The target, a phosphopantetheine-binding protein from Streptomyces: MDDEPFFRLIIDMLDELQEAPNTVAALSDPVTGPDINLFDAGLLRSLTVVRLLRALEDHFDVRVPVEQYGMEAFFTLRSIREMMMPLLGAGKQADVK

The starting design, a 63-residue minibinder: SSPLARAAERILEELQAQKRAGIPPPPERRDEVFVLVAEYFREEGDSDEEARELAAEVLDRLI

Structure prediction before any mutation:
Amino acid sequence: MDDEPFFRLIIDMLDELQEAPNTVAALSDPVTGPDINLFDAGLLRSLTVVRLLRALEDHFDVRVPVEQYGMEAFFTLRSIREMMMPLLGAGKQADVK
Amino acid sequence: SSPLARAAERILEELQAQKRAGIPPPPERRDEVFVLVAEYFREEGDSDEEARELAAEVLDRLI
């Protein structure tokens, strides 16, 4: 999966977790958004990580081994991508010829 | 932002630090965290059943 569609998906998941609309708009900037710290921005907390995990696992039909990564894996869109890529990319047959 | 959310987050962070140090929490401590985290999720608008499921996941996956 390309980074832009993947980041958009995560942004939409984060948006659904927020109480107020439009709190995730800064994440859409392709230059700065992927490196915004989601905990510093108030978009994730230690407790709400479980909601994002559930959304990721339901969407991708995988089990995320969060114990192997720690909370640092959830600090940015980019770190979430790095955590998820091994779970998703191992069987990309169309790209591996 | 609520006092409940702060308490739940602080206790979660303490338990994660204890786990890294090899100190498993006693069973009654886990029960207290479960109740606190389930209450947090109910305050956030989840049903009682969903809040309990989320709290169990927090304990199983993050602690």

The site was a mostly helical surface of the target, where hydrophobic Leu47, Val49, Val50, Leu53, Val66, Met71 and Phe74 lay beside polar Ser46 and charged Arg45, Arg51, Arg54, Glu57, Arg63 and Glu72. The binder met it with three helices and a loop. All structures and outcomes here were computed, so they are plausible predictions that no experiment has verified. Every mutation was in the binder, and each mutant was built on and compared with the reference, the best design up to that point.

The first mutant combined Val37Asn, Glu44Arg and Leu62Phe. Binder Val37 had rested on target Leu47, Glu44 had sat near the like charge of target Glu19, and Leu62 had touched target Val66. Relative to the reference, the set was predicted to be neutral for binding. Asn37 kept its contact, and Phe62 spread across target Val49, Leu53, Val66 and Met71. Arg44, however, faced target Arg51, a new repulsion that may have offset the broader packing.

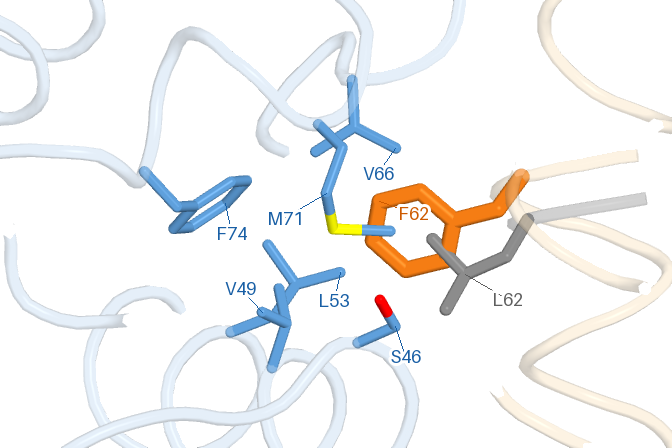
Leu62Phe near target Val49, Leu53, Val66 and Met71, with the old side chain gray, the new one orange and target residues blue. The close-ups each come from a single predicted structure, whose polar contacts are dashed; a bond that most other predictions lack is treated as absent in the text.

Phe41Tyr, Asp46Glu, Glu53Leu and Glu57Ile came next. Binder Phe41 had lain against target Val50 and Arg51, and Asp46 had paired with that arginine. Binder Glu53 had grazed target Arg54, while binder Glu57 had formed a salt bridge to it and touched target Val50. The mutant brought no predicted gain or loss. Tyr41 added a hydrogen bond to the backbone of target Leu47, Glu46 kept its salt bridge, and Ile57 offered only packing, so gains and losses perhaps cancelled.

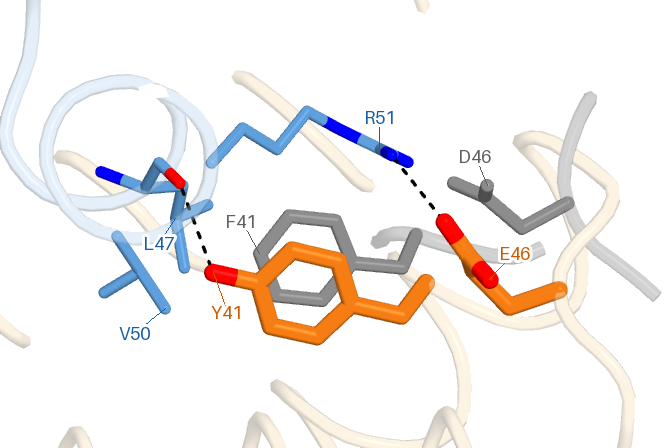
Phe41Tyr and Asp46Glu beside target Leu47, Val50 and Arg51.

Ser1Trp, Glu44Trp, Leu54Val and Leu62Thr replaced residues that had, respectively, brushed target Arg45, neighbored Glu19, and leaned on Arg54 and Val66. In the model, they appeared to leave the binder far worse at binding. No reliable pose emerged, so contacts could not explain the loss, though smaller side chains at binder positions 54 and 62 may have weakened the packing of helix 3.

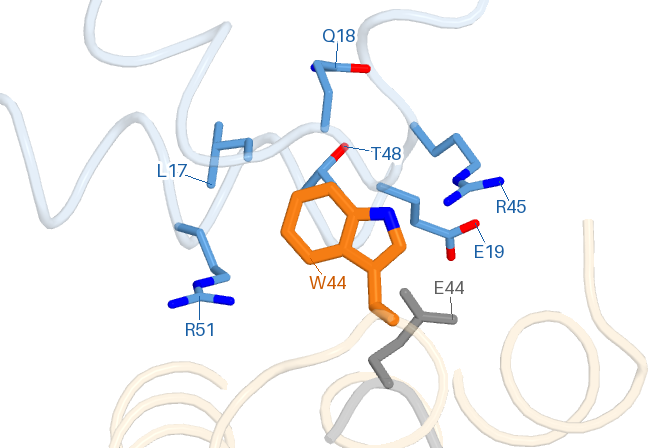
Glu44Trp near target Glu19, Arg45, Thr48 and Arg51.

Glu50Tyr, Leu54Met and Arg61Tyr all lay in helix 3. Binder Glu50 had paired with target Arg54, which Leu54 also touched. Binder Arg61, although close to target Arg63, had made a salt bridge to target Glu57 and a hydrogen bond to the backbone of target Val64. The computed effect on binding was detrimental. Tyr50 and Met54 both met target Arg54, and Tyr61 reached target Val66 and Phe74, while binder Leu62 left Val66. The new packing probably did not repay the lost polar bonds.

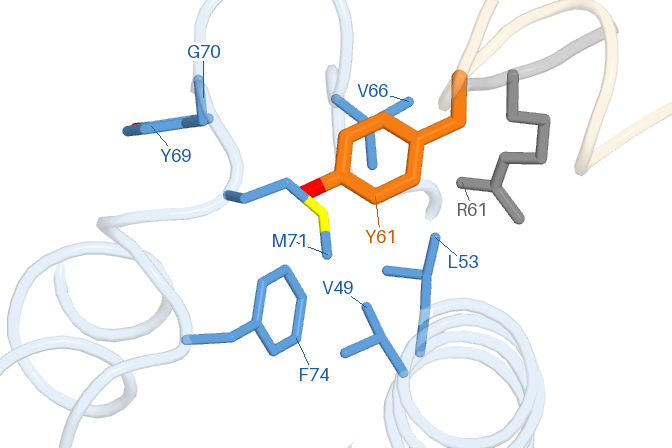
Arg61Tyr near target Val66, Met71 and Phe74.

Another mutant carried Gln16Glu, Tyr40Phe, Glu44Phe and Glu57Gln. The original residues had, in order, skimmed target Met71, covered Leu47, sat near Glu19, and engaged Val50 and Arg54. The set was predicted to be strongly detrimental to binding, and the binder could not be placed with confidence. Losing the tyrosine hydroxyl or the salt bridge to target Arg54 may have mattered, but neither was tested alone.

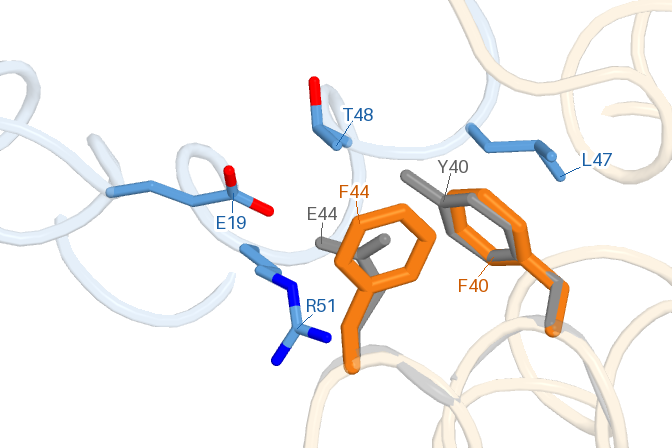
Tyr40Phe and Glu44Phe, laid onto the reference pose, near target Glu19, Leu47 and Arg51.

Val37Trp, Leu54Asp and Val58Lys altered aliphatic residues that had packed against target Leu47, Arg54 and Val50, respectively. This mutant was dropped, with far worse predicted binding. Its pose was uncertain. Burying charges in a hydrophobic face costs them their contact with water, which was a plausible cause, as was crowding by the tryptophan.

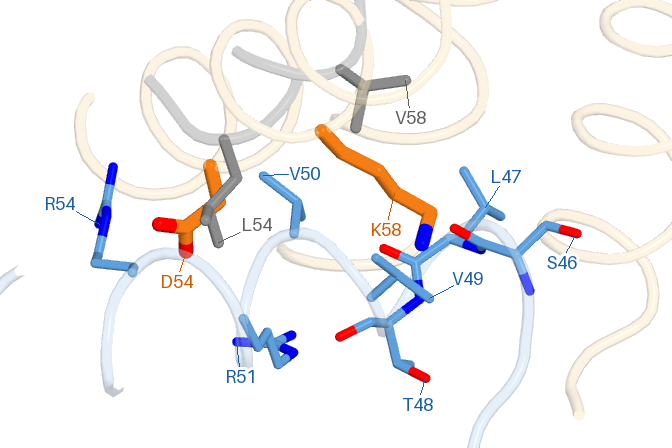
Leu54Asp and Val58Lys, laid onto the reference pose, near target Leu47, Val50 and Arg54.

Tyr40Trp, Phe41Tyr and Glu44Asn were clustered in helix 2, where the two rings had covered target Leu47, Val50 and Arg51 and the glutamate had neighbored target Glu19. In the model, the binder appeared worse at binding, and it had no dependable pose. Phe41Tyr had been tolerated in an earlier combination, which cast some suspicion on the other two mutations.

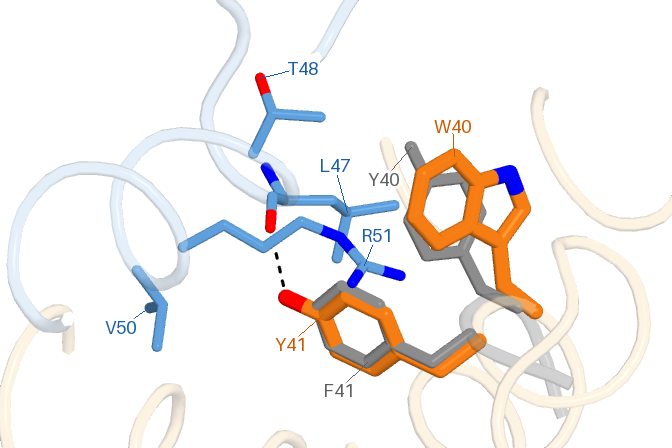
Phe41Tyr and Tyr40Trp beside target Leu47, Val50 and Arg51.

Glu9Asp, Tyr40Arg and Asp46Asn followed. Binder Glu9 had touched target Arg45 and Leu47, Tyr40 had shared that leucine, and Asp46 had paired with target Arg51. The predicted effect on binding was unfavorable, and no trustworthy contacts could be read. Adding a positive charge and removing a negative one probably suited this arginine-rich surface poorly.

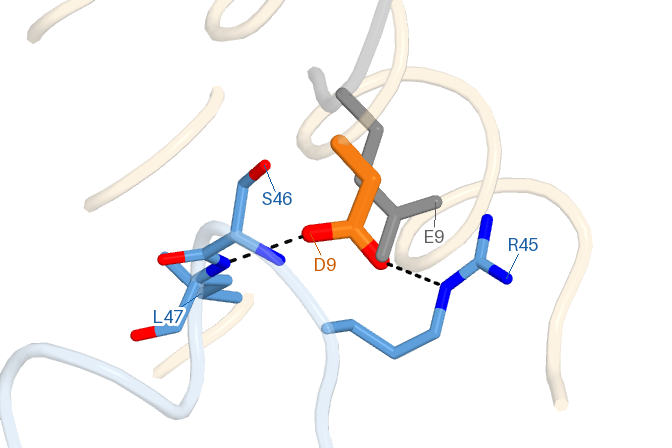
Glu9Asp beside target Arg45, Ser46 and Leu47.

Ser1Trp, Val37His, Glu53Trp and Glu57Asp were made together. Binder Ser1 and Glu53 had only grazed target Arg45 and Arg54, whereas Val37 had packed against target Leu47 and binder Glu57 had bridged to target Arg54. The set was expected to harm binding relative to the reference. Trp1 settled on target Arg45 and His37 stayed on Leu47, but Trp53 found no lasting partner. Asp57 lost the salt bridge, perhaps for lack of reach, and binder Arg61 lost its backbone hydrogen bond. Either loss may have contributed.

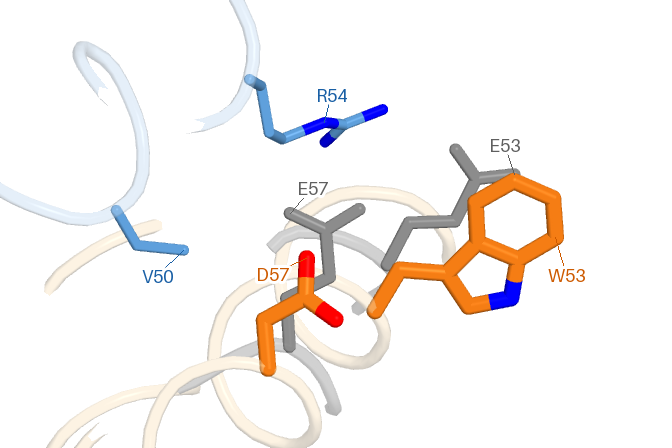
Glu57Asp and Glu53Trp near target Val50 and Arg54.

Ser1Tyr, Tyr40Leu and Glu44Asn changed a marginal contact with target Arg45, the ring on target Leu47 and the acid near target Glu19. The mutant was predicted to bind worse and was set aside. Its unresolved pose left the cause open, although leucine may have been a poor substitute for the broad face of tyrosine.

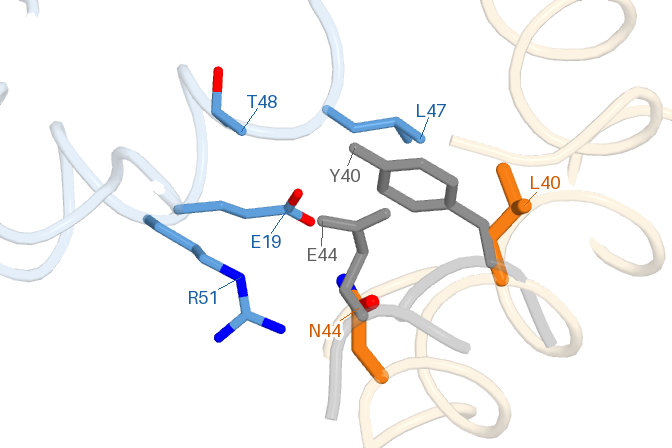
Tyr40Leu and Glu44Asn near target Glu19, Leu47 and Arg51.

Glu50Pro, Glu53Phe and Val58Met replaced a salt bridge to target Arg54, a glancing contact with the same arginine, and packing against target Val50. In the model, binding appeared no better or worse. Pro50 made no stable contact, but Phe53 lay against target Arg54, and Met58 reached target Ser46, Leu47 and Val50. Wider packing may have compensated for the missing charge pair.

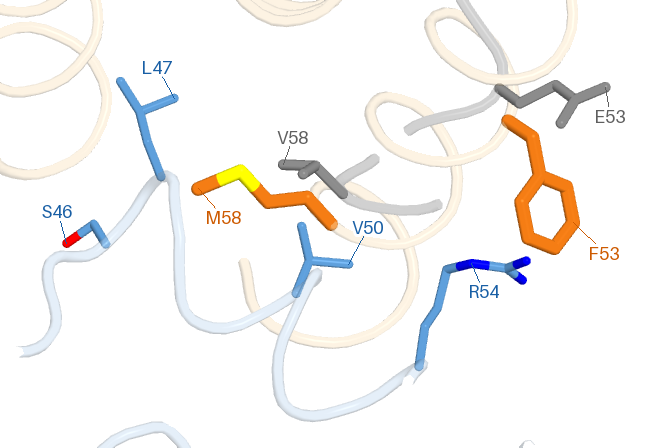
Val58Met and Glu53Phe beside target Ser46, Leu47, Val50 and Arg54.

Val58Met was then combined with Phe41Trp and Asp46Ala. Binder Val58 and Phe41 had both touched target Val50, and Phe41 and Asp46 had held target Arg51 by packing and by charge. The computed effect on binding was detrimental, with no well-defined pose. Since Met58 had just been tolerated, disturbing both partners of target Arg51 seemed the likelier cause.

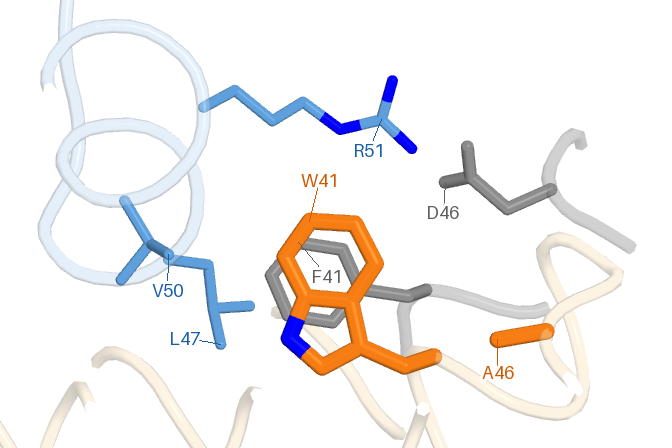
Phe41Trp and Asp46Ala near target Leu47, Val50 and Arg51.

Glu9Gln, Glu13Ser, Tyr40Ile and Phe41Ile spanned two helices. Binder Glu9 had met target Arg45 and Leu47, Glu13 had brushed target Ser46, and the rings had covered target Leu47, Val50 and Arg51. The set was predicted to be very damaging to binding. The model found no convincing placement; possibly two branched isoleucines could not fill the space that the rings had occupied.

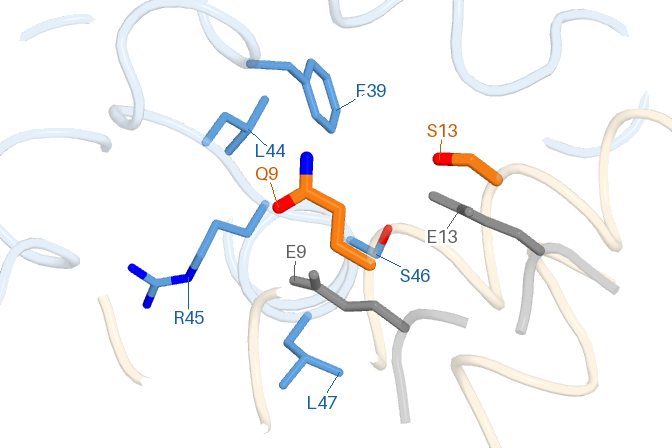
Glu9Gln and Glu13Ser near target Arg45, Ser46 and Leu47.

The next mutant carried Arg6Glu, Leu12Ile, Asp60Asn and Leu62Phe. Binder Arg6 and Asp60 had lacked steady partners, Leu12 had touched target Ser46 and Leu47, and Leu62 had touched target Val66. It was a keeper, predicted to bind better, and all four mutations entered the reference. Phe62 contacted target Val49, Leu53, Val66, Met71 and Phe74, and binder Phe41 gained target Leu47. Ile12 kept the old contacts, while Glu6 and Asn60 stayed unengaged. Filling the hydrophobic patch with a ring was the likeliest benefit, though Leu62Phe was never isolated and had earlier been part of a neutral set.

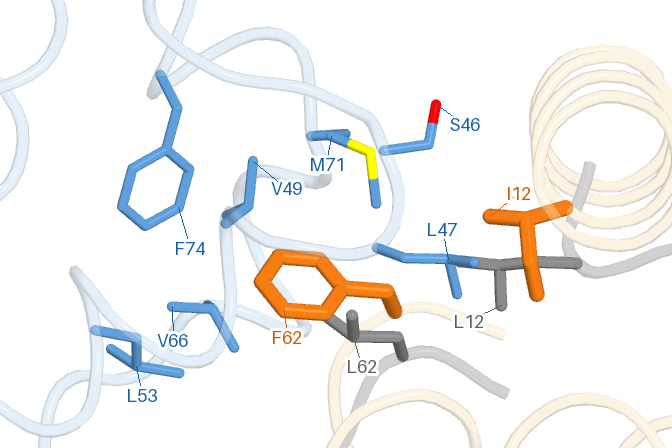
Leu62Phe and Leu12Ile with target Ser46, Leu47, Val49, Leu53, Val66, Met71 and Phe74.

Glu9Lys, Glu13His, Leu54Met and Glu57Gln were made on this new reference. There, binder Glu9 and Glu57 had formed salt bridges to target Arg45 and Arg54, Glu13 had hydrogen-bonded to target Ser46, and Leu54 had touched target Val50 and Arg54. In the model, the mutant appeared far worse at binding and had no reliable pose. Removing three acids and placing a lysine by target Arg45 probably spoiled the charge match.

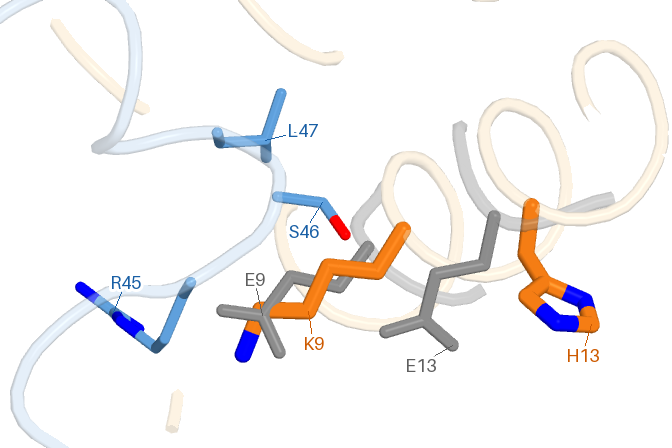
Glu9Lys and Glu13His, laid onto the reference pose, near target Arg45, Ser46 and Leu47.

Arg20Lys, Glu53Lys and Glu57Lys each introduced a lysine. Binder Arg20 had paired with target Glu72, and binder Glu57 with target Arg54, which Glu53 had only skimmed. The predicted effect on binding was detrimental. None of the lysines made a firm contact, and both salt bridges disappeared, as did the one from binder Asp46 to target Arg51. New bridges from binder Glu6 and Glu13 to target Arg45 apparently could not make up for them.

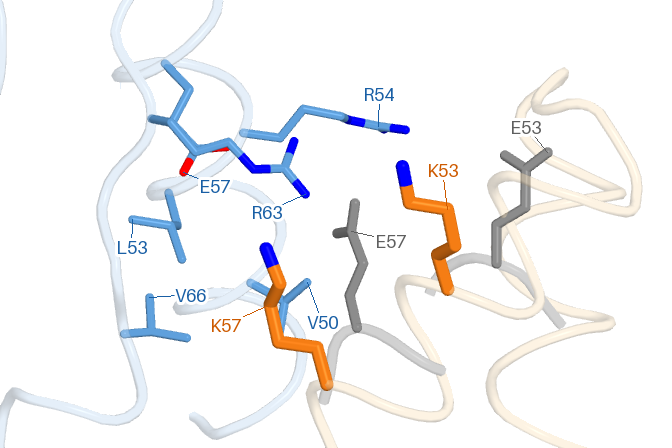
Glu57Lys and Glu53Lys near the target's Arg54, Glu57 and Arg63.

Glu9Tyr, Pro24Arg and Val58Met came next. Binder Glu9 had paired with target Arg45 and touched Leu47, Pro24 had sat in a loop without a partner, and Val58 had rested on target Val50. The set was predicted to benefit binding, and all three mutations were carried forward. Tyr9 lay along target Arg45, Ser46 and Leu47, Met58 reached target Leu47, Val50 and Met71, and Arg24 remained unengaged. Fuller packing around target Leu47 seemed to outweigh the lost salt bridge, although the share of each mutation was unknown.

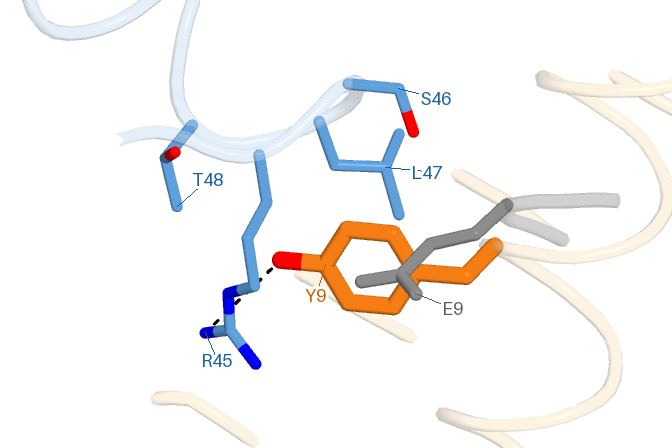
Glu9Tyr beside target Arg45, Ser46, Leu47 and Thr48.

Glu13Asp, Gln16Ile and Lys19Arg ran along helix 1. Binder Glu13 had by now only brushed target Ser46, Gln16 had packed against target Met71, and Lys19 had made no lasting contact. The mutant was predicted to bind better and became the reference. Asp13 hydrogen-bonded to target Ser46, Ile16 stayed on target Met71, and Arg19 just reached target Glu67. The shorter acid may have been better placed for the serine hydroxyl, and isoleucine plausibly suited methionine better than an amide had.

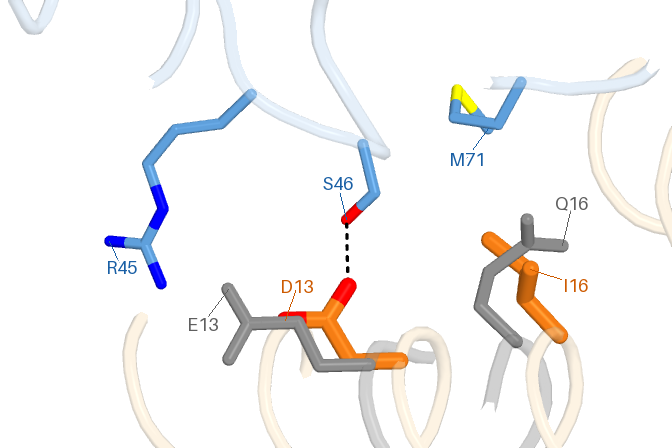
Glu13Asp and Gln16Ile near target Arg45, Ser46 and Met71.

Ile16Arg, Arg61Lys and Phe62Leu were then tried. Binder Ile16 had touched target Met71, Arg61 had bonded to target Glu57 and the Val64 backbone while packing against Leu53, Arg63 and Val66, and Phe62 had filled the hydrophobic patch. In the model, binding appeared far worse. Arg16 still met target Met71, but Lys61 lost both polar bonds and remained near the like charge of target Arg63. Leu62 gave up target Leu53, Met71 and Phe74, and binder Asp13 and Arg20 lost their bonds too. Lysine probably could not reproduce the several bonds of a guanidinium group, nor leucine the coverage of a ring.

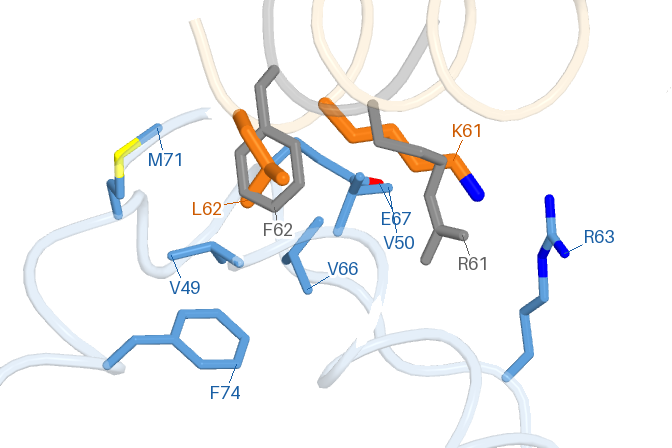
Phe62Leu and Arg61Lys near target Val49, Arg63, Val66, Met71 and Phe74.

The best design overall carried Arg6Glu, Glu9Tyr, Leu12Ile, Glu13Asp, Gln16Ile, Lys19Arg, Pro24Arg, Val58Met, Asp60Asn and Leu62Phe. It had a confidently modelled interface and was predicted to bind far better than the starting design.

Its sequence: SSPLAEAAYRIIDELIAQRRAGIRPPPERRDEVFVLVAEYFREEGDSDEEARELAAEMLNRFI

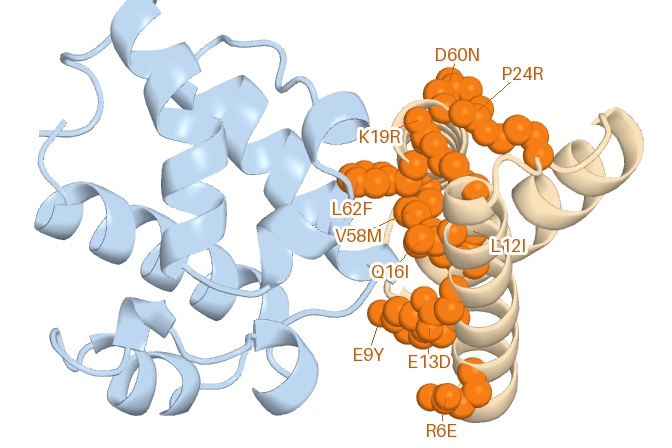
The whole final complex, with the target pale blue, the binder pale orange and side chains that differ from the start as orange spheres.

The predictions favored broad packing on two hydrophobic parts of the target. Target Leu47 was surrounded by binder Tyr9, Ile12, Val37, Tyr40, Phe41 and Met58, a mix of rings and aliphatic chains. The patch of target Val49, Leu53, Val66, Met71 and Phe74 was best covered by an aromatic ring at binder position 62, with Ile16 also on Met71. Around these, the predictions favored matched polar partners: binder Asp13 for target Ser46, Arg20 for target Glu72, an acid at position 46 for target Arg51, and Arg61 for target Glu57 and the Val64 backbone. Target Arg54 took packing from binder Leu54 and a helix 3 acid, which in the final design was Glu53.

Because mutations always came in groups, the warnings were patterns rather than proof. Every mutant that replaced binder Tyr40, Leu54 or Arg61 was predicted to bind worse, as were those with tryptophan or isoleucine at position 41. The predictions also favored keeping charges out of the packed positions 54 and 58, avoiding lysines opposite the target's arginines, and not shrinking the side chain at position 62.